The target is the U6 snRNA-associated Sm-like protein LSm7 from Chromadorea.

Target sequence: MPGEKDDSTRKKKESIVDLSRFIDKKIRVKFQGGREAAGVLKGYDALLNLVLDNAIEYLRDPDDPHKLTNDTRQLGLIVARGTAITVVAPNDGIE

Starting nanobody, numbered sequentially along the chain: EVQLVESGGGLVQAGGSLRLSCVASGITISNKAMAWYRQPPGNERDWVATIDGDSTIYADSVKGRFTVSRDNAKNTLYLQMNSLEPEDTATYYCWDYRNRIWGQGTLVTVSS

Here is the predicted structure of the unmutated complex.
Amino acid sequence: MPGEKDDSTRKKKESIVDLSRFIDKKIRVKFQGGREAAGVLKGYDALLNLVLDNAIEYLRDPDDPHKLTNDTRQLGLIVARGTAITVVAPNDGIE
Amino acid sequence: EVQLVESGGGLVQAGGSLRLSCVASGITISNKAMAWYRQPPGNERDWVATIDGDSTIYADSVKGRFTVSRDNAKNTLYLQMNSLEPEDTATYYCWDYRNRIWGQGTLVTVSS
């Protein structure tokens, strides 16, 4: 699993504009497996472990797992581990 | 079953120090993701610090003043608070990310 540690972390860092600008702002996070959440960014480290507050998960259509719905589940405070994250973007942006 | 019990709060003067404890039962906290939260009077709860394995992350407002740690043998999470300011007055809670639970909290009052 050597690529998972280095390539994934580098790729995620290169896809993030500047996390310090998003402290206390809502961001969107996509995880391995396709789950998506949004929350207020409270903190992060160099490995892209993120602390999100007031986090919500966007639920998928039970008939079409590739389709997100308007339904959400409240998650509260979460830590999003950098190794599980595939995309980090501003809540109003895709990237 | 799973319980988190915070203690160590009290009245302290600005510039002082306190050490909070969070004793866990029903789970083992070693290497688990844990956090400290606080709720200032009349305000929303706000995140303070996270420990996950050997990694620690702090809110900007407490960085350099607060240190989170744990003692695996005592199954206890700690928050060392130094250089306390009146703005640190709050009820402090520990949080278990996996079980999504928090305790009853411990009140810290910092007087000027």

All structures and binding outcomes here are predicted from models of the target–binder complex, not measured.

Q: What happens when the starting nanobody takes T50K and I57L together? Both sit in CDR2, where Thr50 grazes the target's Val51 and Ile57 rests against its Tyr44 and Asp45.

A: The modelled interface deteriorates sharply, and no reliable pose emerges. A long, charged lysine may fit poorly beside a valine, or leucine's branching may not suit position 57, but the effects cannot be separated. The starting design remains the incumbent, the best so far.

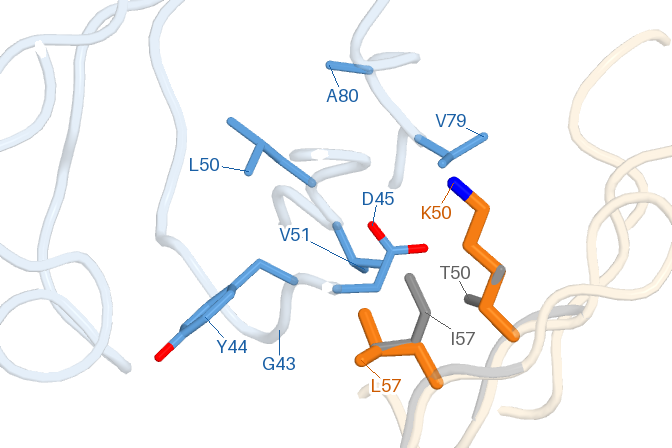
I57L and T50K, laid onto the earlier pose, are shown near the target's Tyr44, Asp45 and Val51, with old side chains gray, new ones orange and target residues blue. Each close-up shows one of several predicted models, with close polar atoms joined by dashes; some don't hold up in repeat predictions, and the text doesn't count them.

Q: How does a variant with S55D, W95Y and Y97T fare? Ser55 in CDR2 brushes the target's Asp45. In CDR3, Trp95 packs against the target's Leu77 and hydrogen-bonds to its backbone, while Tyr97 covers Leu77, Ile78 and Val79.

A: It is expected to be a weaker binder and is dropped. Asp55 forms a salt bridge with the target's Arg81, and Ile57 picks up Val51. However, Tyr95 lacks the backbone hydrogen bond and Thr97 reaches only Leu77. The losses in CDR3 may outweigh the new charge pair.

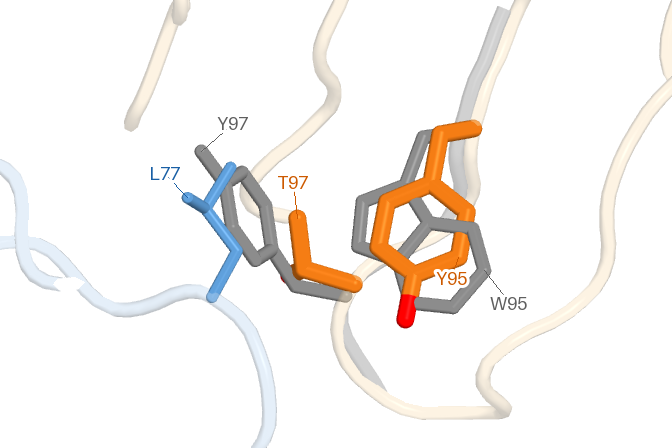
Y97T and W95Y are shown beside the target's Leu77, with the old binder laid onto the new pose.

Q: Arg100 in CDR3 lies against the target's Leu75 and hydrogen-bonds to its backbone. What does R100L do?

A: It is predicted to diminish binding greatly, leaving no dependable pose, so Arg100 stays. Leucine offers a nonpolar surface but has no side-chain hydrogen-bond donor, which suggests that arginine's reach and polar tip matter here.

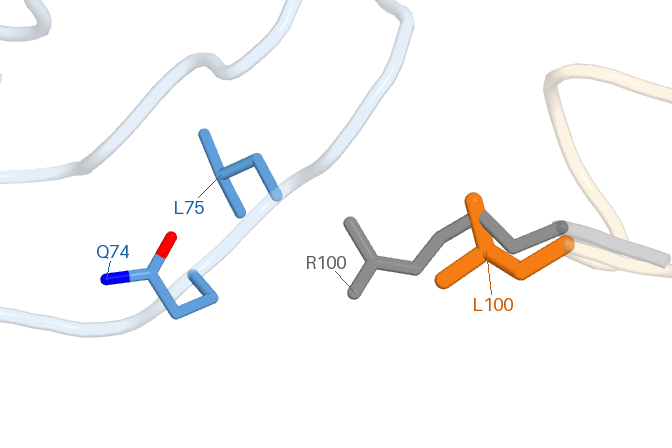
R100L is shown near the target's Gln74 and Leu75, with the variant laid onto the earlier pose.

Q: What about A35P with S55P? Ala35 in CDR1 makes only glancing contact with the target's Leu77, as Ser55 does with Asp45.

A: This variant is expected to be a far weaker binder, and the incumbent stands. The model cannot place it with confidence. Proline restricts the backbone and removes an amide hydrogen, so either change could distort the binding surface.

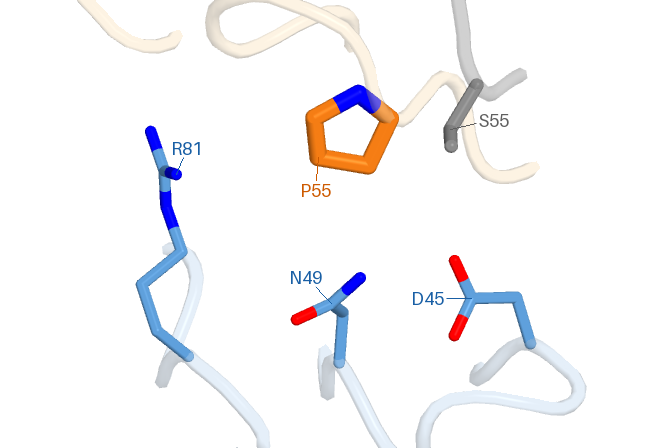
S55P is shown with the target's Asp45, Asn49 and Arg81.

Q: What is the effect of T50I alone, at the threonine that skims the target's Val51?

A: The modelled interface deteriorates severely, with no trustworthy pose, and the change is discarded. Isoleucine would seem a chemical match for this nonpolar patch, but it is larger than threonine, and there may be no room for the extra carbon.

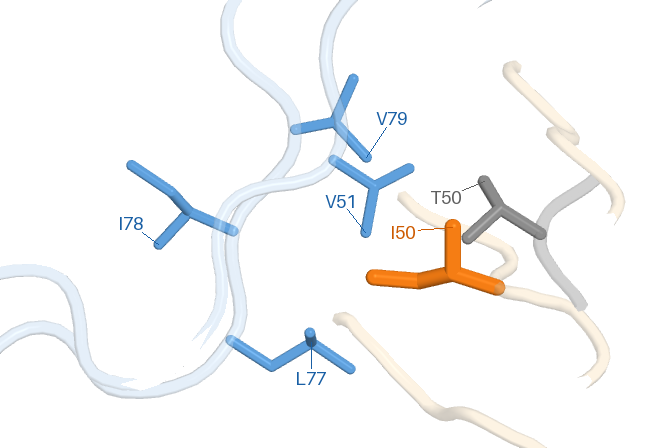
T50I is shown among the target's Val51, Leu77, Ile78 and Val79.

Q: Y97Q replaces the CDR3 ring that lies across the target's Leu77, Ile78 and Val79. How does the complex respond?

A: The change is predicted to boost binding, and this variant becomes the incumbent. Gln97 keeps contact with Ile78 and hydrogen-bonds to the backbone of Val79. Elsewhere, the binder's Thr50 gains packing with Val79, Ile57 with Val51 and Trp95 with Gly76. A slim amide can probably satisfy the target strand's backbone while letting its neighbours settle closer.

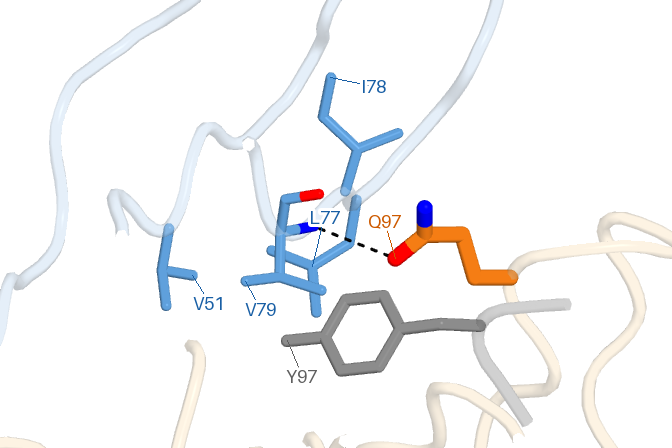
Y97Q is shown with the target's Val51, Leu77, Ile78 and Val79.

Q: Does R98D make a difference? Arg98 in CDR3 has no persistent contact with the target.

A: Predicted binding is essentially unchanged, and the incumbent keeps Arg98. Asp98 finds no lasting partner either, which probably explains why reversing the charge matters so little in this pose.

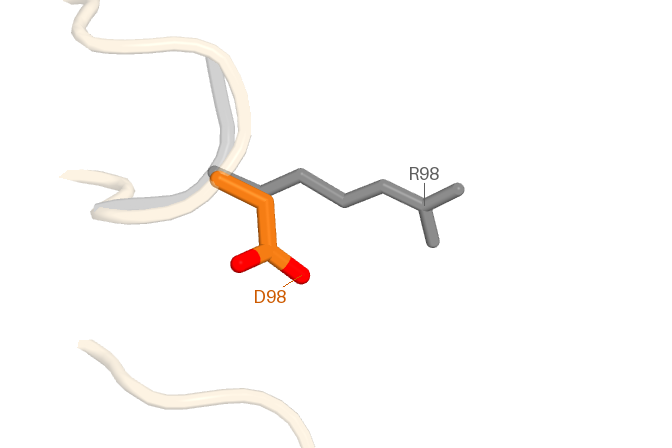
R98D is shown with no target residue close enough to be drawn.

Q: In the incumbent, Ser55 lightly touches the target's Asp45, Asn49 and Arg81. What comes of S55E?

A: The result is expected to be a much weaker binder, without a credible pose, and is set aside. Although Arg81 offers a positive partner, glutamate would also bring negative charge near Asp45. That repulsion could have burdened the earlier Asp55 variant too.

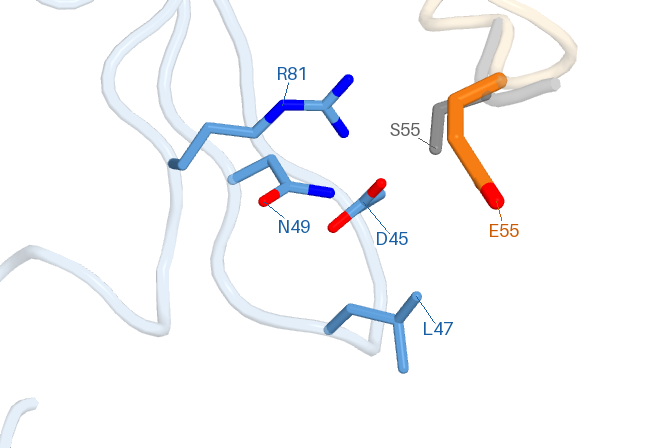
S55E is shown near the target's Asp45, Asn49 and Arg81.

Q: How do I57L and W95Y behave as a pair? Ile57 now packs against the target's Tyr44, Asp45, Asn49 and Val51. Trp95 contacts Gly76 and Leu77 and hydrogen-bonds to the Leu77 backbone.

A: Together they are predicted to diminish binding heavily, and neither is kept. No reliable pose is found. Both look conservative, yet leucine moves a branch point and tyrosine removes the indole NH. Each has appeared only alongside other changes, so the blame cannot be assigned.

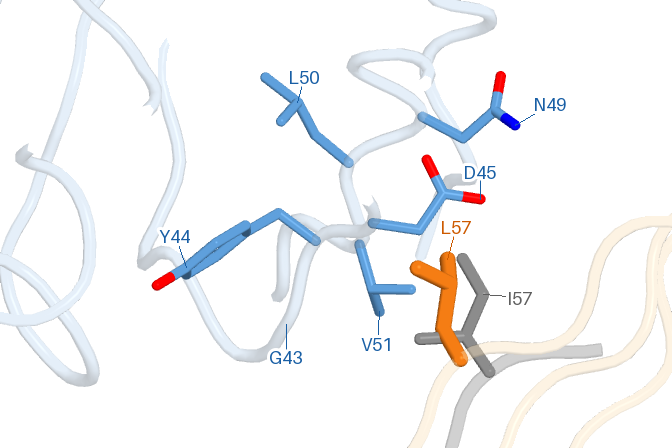
I57L is shown with the target's Tyr44, Asp45, Asn49 and Val51.

Q: What does S55M do at the serine that grazes the target's Asp45, Asn49 and Arg81?

A: The modelled interface improves, and Met55 joins Gln97 in the incumbent. Methionine packs against the target's Asn49 and Val79. Its flexible, uncharged side chain probably fills space that serine leaves empty, without the electrostatic cost of an acid near Asp45.

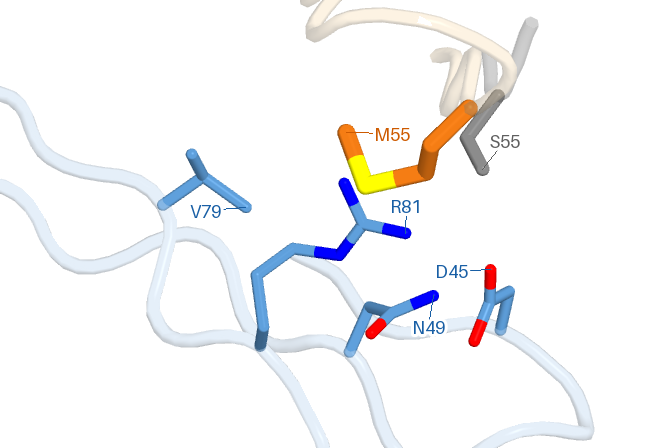
S55M is shown with the target's Asp45, Asn49, Val79 and Arg81.

Q: What follows from A33G, D54S and R100I? Ala33 in CDR1 brushes the target's Val79, and Asp54 in CDR2 has no stable contact. Arg100 packs against Leu75 and hydrogen-bonds to the Gln74 backbone, while lying near the like-charged Arg73.

A: Binding is predicted to diminish steeply, so the incumbent holds. None of the three new residues keeps a steady hold on the target. Losing Arg100's contacts may cost more than relieving its repulsion gains, in line with R100L, though Gly33 or Ser54 could contribute.

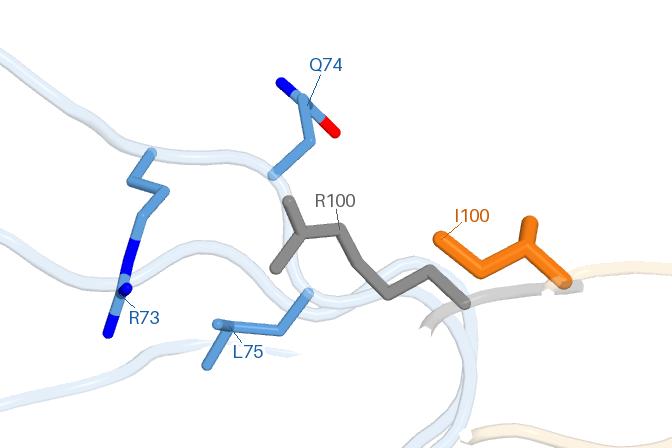
R100I is shown beside the target's Arg73, Gln74 and Leu75.

Q: How does CDR2 take T50V, D52L and I57V at once? Thr50 packs against the target's Val51 and Val79, Asp52 forms a salt bridge with Arg81, and Ile57 contacts Tyr44, Asp45, Asn49 and Val51.

A: This variant is expected to be a stronger binder, and all three changes carry forward. The pose shifts. Val50 now meets the target's Val51 and Leu77, Leu52 lies against Asn49, Val79 and Arg81, and Val57 sits on Lys42, Gly43 and Val51.

The binder's Asn31 backbone also gains a hydrogen bond to Arg81, Ala33 packs against Val79, and Trp47 hydrogen-bonds to Asp53. Its Tyr37 loses contact with Asp53 and Leu77. Better nonpolar fit plausibly repays the lost salt bridge, but no single change can claim the credit.

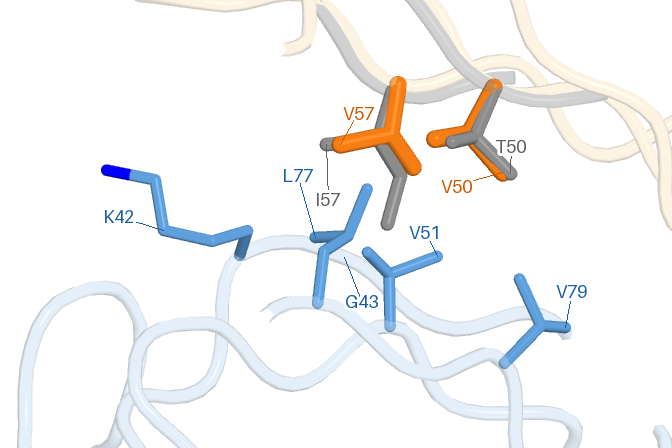
I57V and T50V are shown with the target's Lys42, Gly43, Val51, Leu77 and Val79, with the old binder laid onto the new pose.

Q: Leu52 now lies against the target's Asn49, Val79 and Arg81. What happens with L52G?

A: The modelled interface deteriorates, and Leu52 is retained. Gly52 makes only faint contact with Asp45 and Arg81. This single change suggests that leucine supplies useful packing in the shifted pose, although glycine may also loosen the loop.

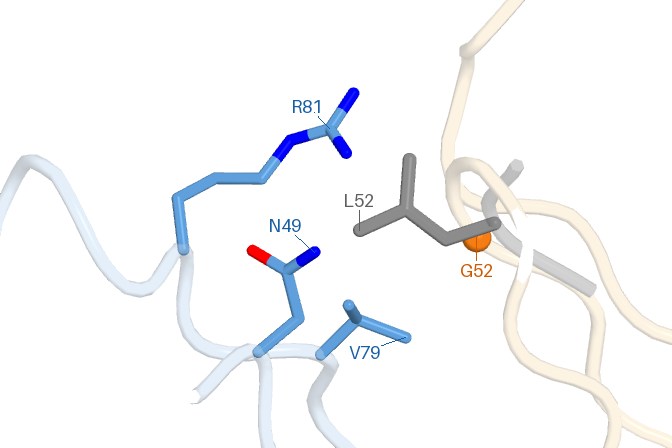
L52G is shown with the target's Asn49, Val79 and Arg81.

Q: What about K32L combined with R98D? Lys32 in CDR1 just reaches the target's Arg81, while Arg98 has no lasting contact.

A: The pair is predicted to boost binding, and both enter the incumbent. Leu32 still only grazes Arg81, but Asp98 forms a salt bridge with it. R98D made no difference earlier, when Asp52 was available to pair with Arg81. The vacancy, the shifted pose or the removal of the positive Lys32 may now make it useful, and the share due to each change is unknown.

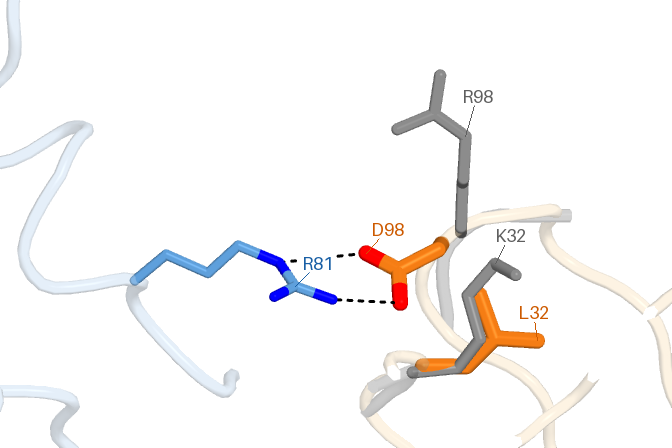
K32L and R98D are shown beside the target's Arg81.

Q: How does a variant with A33P, V57F and D98P compare? Ala33 packs against the target's Val79, Val57 against Lys42, Gly43 and Val51, and Asp98 pairs with Arg81.

A: It is expected to be a far weaker binder and is not kept. The model settles on no convincing pose. Pro98 cannot form the salt bridge, either proline could strain its loop, and phenylalanine may be too bulky at 57. Any of these could be responsible.

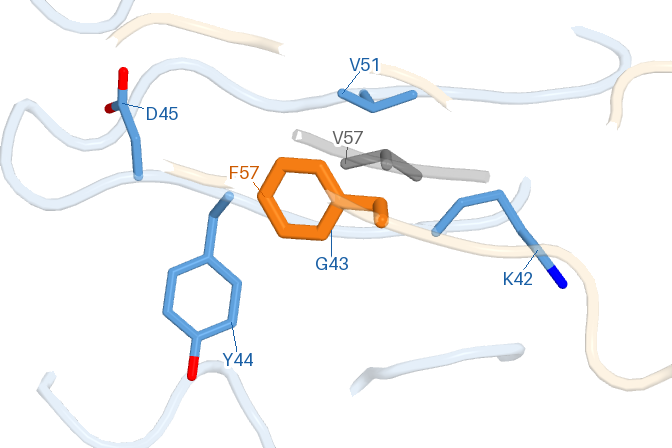
V57F is shown with the target's Lys42, Gly43, Tyr44, Asp45 and Val51.

Q: V57I restores the original residue where valine touches the target's Lys42, Gly43 and Val51. Does it matter?

A: The modelled interface holds about level, and Val57 stays. Isoleucine contacts the same three residues, so the site seems to tolerate an extra carbon without rewarding it. This hints that the earlier CDR2 gain owed more to positions 50 and 52.

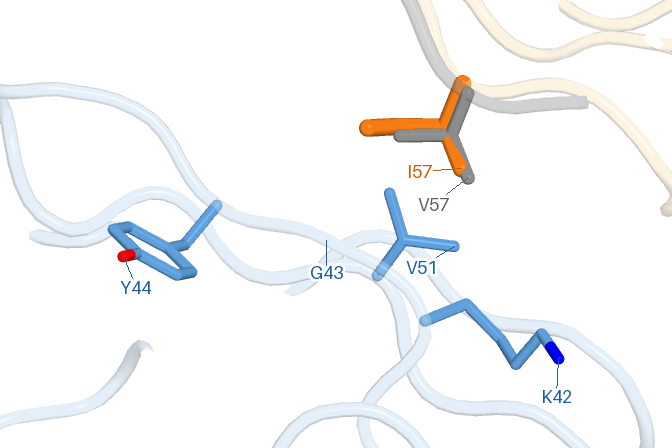
V57I is shown with the target's Lys42, Gly43, Tyr44 and Val51.

Q: What does V50E do where the binder's valine rests on the target's Val51?

A: A large drop in binding is predicted, with no reliable pose, and Val50 remains. Glutamate would push a longer, charged side chain into a nonpolar patch. Together with the lysine and isoleucine variants, this points to a tight site for a small, uncharged residue.

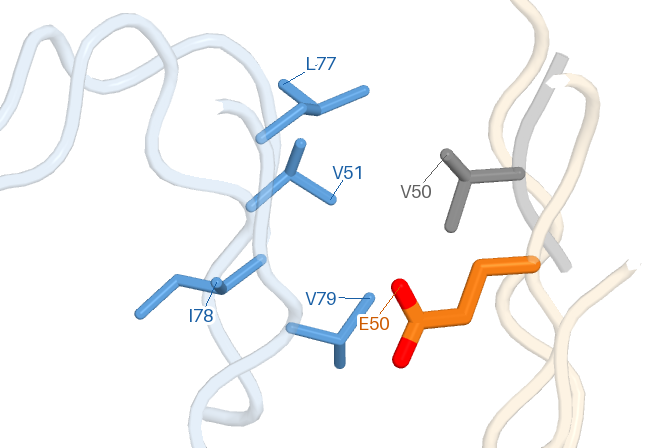
V50E is shown among the target's Val51, Leu77, Ile78 and Val79.

Q: What is the effect of V57T, at the valine lying against the target's Lys42, Gly43 and Val51?

A: The variant is expected to bind about as well as the incumbent, which stays in place. Thr57 keeps Lys42 and Val51 but loses Gly43, and the binder's Asp60 comes near the like-charged Asp24 of the target. Valine, isoleucine and threonine all branch at the beta carbon, so shape may matter more here than polarity.

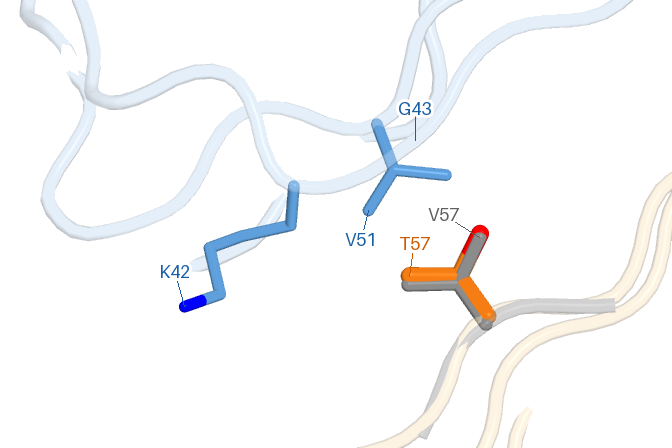
V57T is shown with the target's Lys42, Gly43 and Val51.

Q: Which design is best overall?

A: It is the incumbent carrying K32L, T50V, D52L, S55M, I57V, Y97Q and R98D. It is expected to be a much stronger binder than the starting nanobody, and its interface is modelled with confidence.

Final sequence: EVQLVESGGGLVQAGGSLRLSCVASGITISNLAMAWYRQPPGNERDWVAVILGDMTVYADSVKGRFTVSRDNAKNTLYLQMNSLEPEDTATYYCWDQDNRIWGQGTLVTVSS

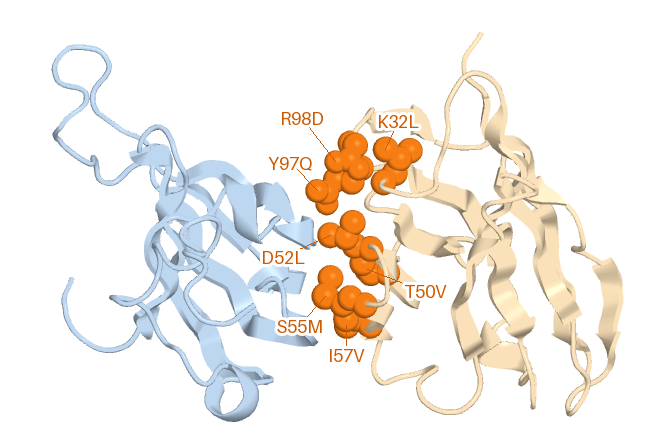
The whole final complex is shown with the target pale blue, the binder pale orange and the side chains that differ from the start as orange spheres.

Q: What does this target want from a binder?

A: The predictions favor close, uncharged packing over the target's Val51 and Val79. That means a small residue such as valine at binder position 50, leucine at 52, and a compact beta-branched residue at 57. Flexible Met55 ends up across the target's Tyr44, Asp45, Asn49 and Val51, while Ala33 rests on Val79.

They also favor well-placed polar partners around that patch. Gln97 hydrogen-bonds to the target's Val79 backbone, and Asp98 and the Asn31 backbone engage Arg81. In the binder's framework, Asp60 pairs with the target's Lys42, and Trp47 packs against Lys42, Asp53 and Leu77 while hydrogen-bonding to Asp53.

The models argue against larger or charged residues at 50, glycine at 52 and glutamate at 55. Aliphatic replacements for Arg100 also fare badly, though they were tried only before the pose shifted. Prolines, Tyr95, Asp55, and leucine or phenylalanine at 57 are suspect on weaker evidence, since each appears only in combination with other changes.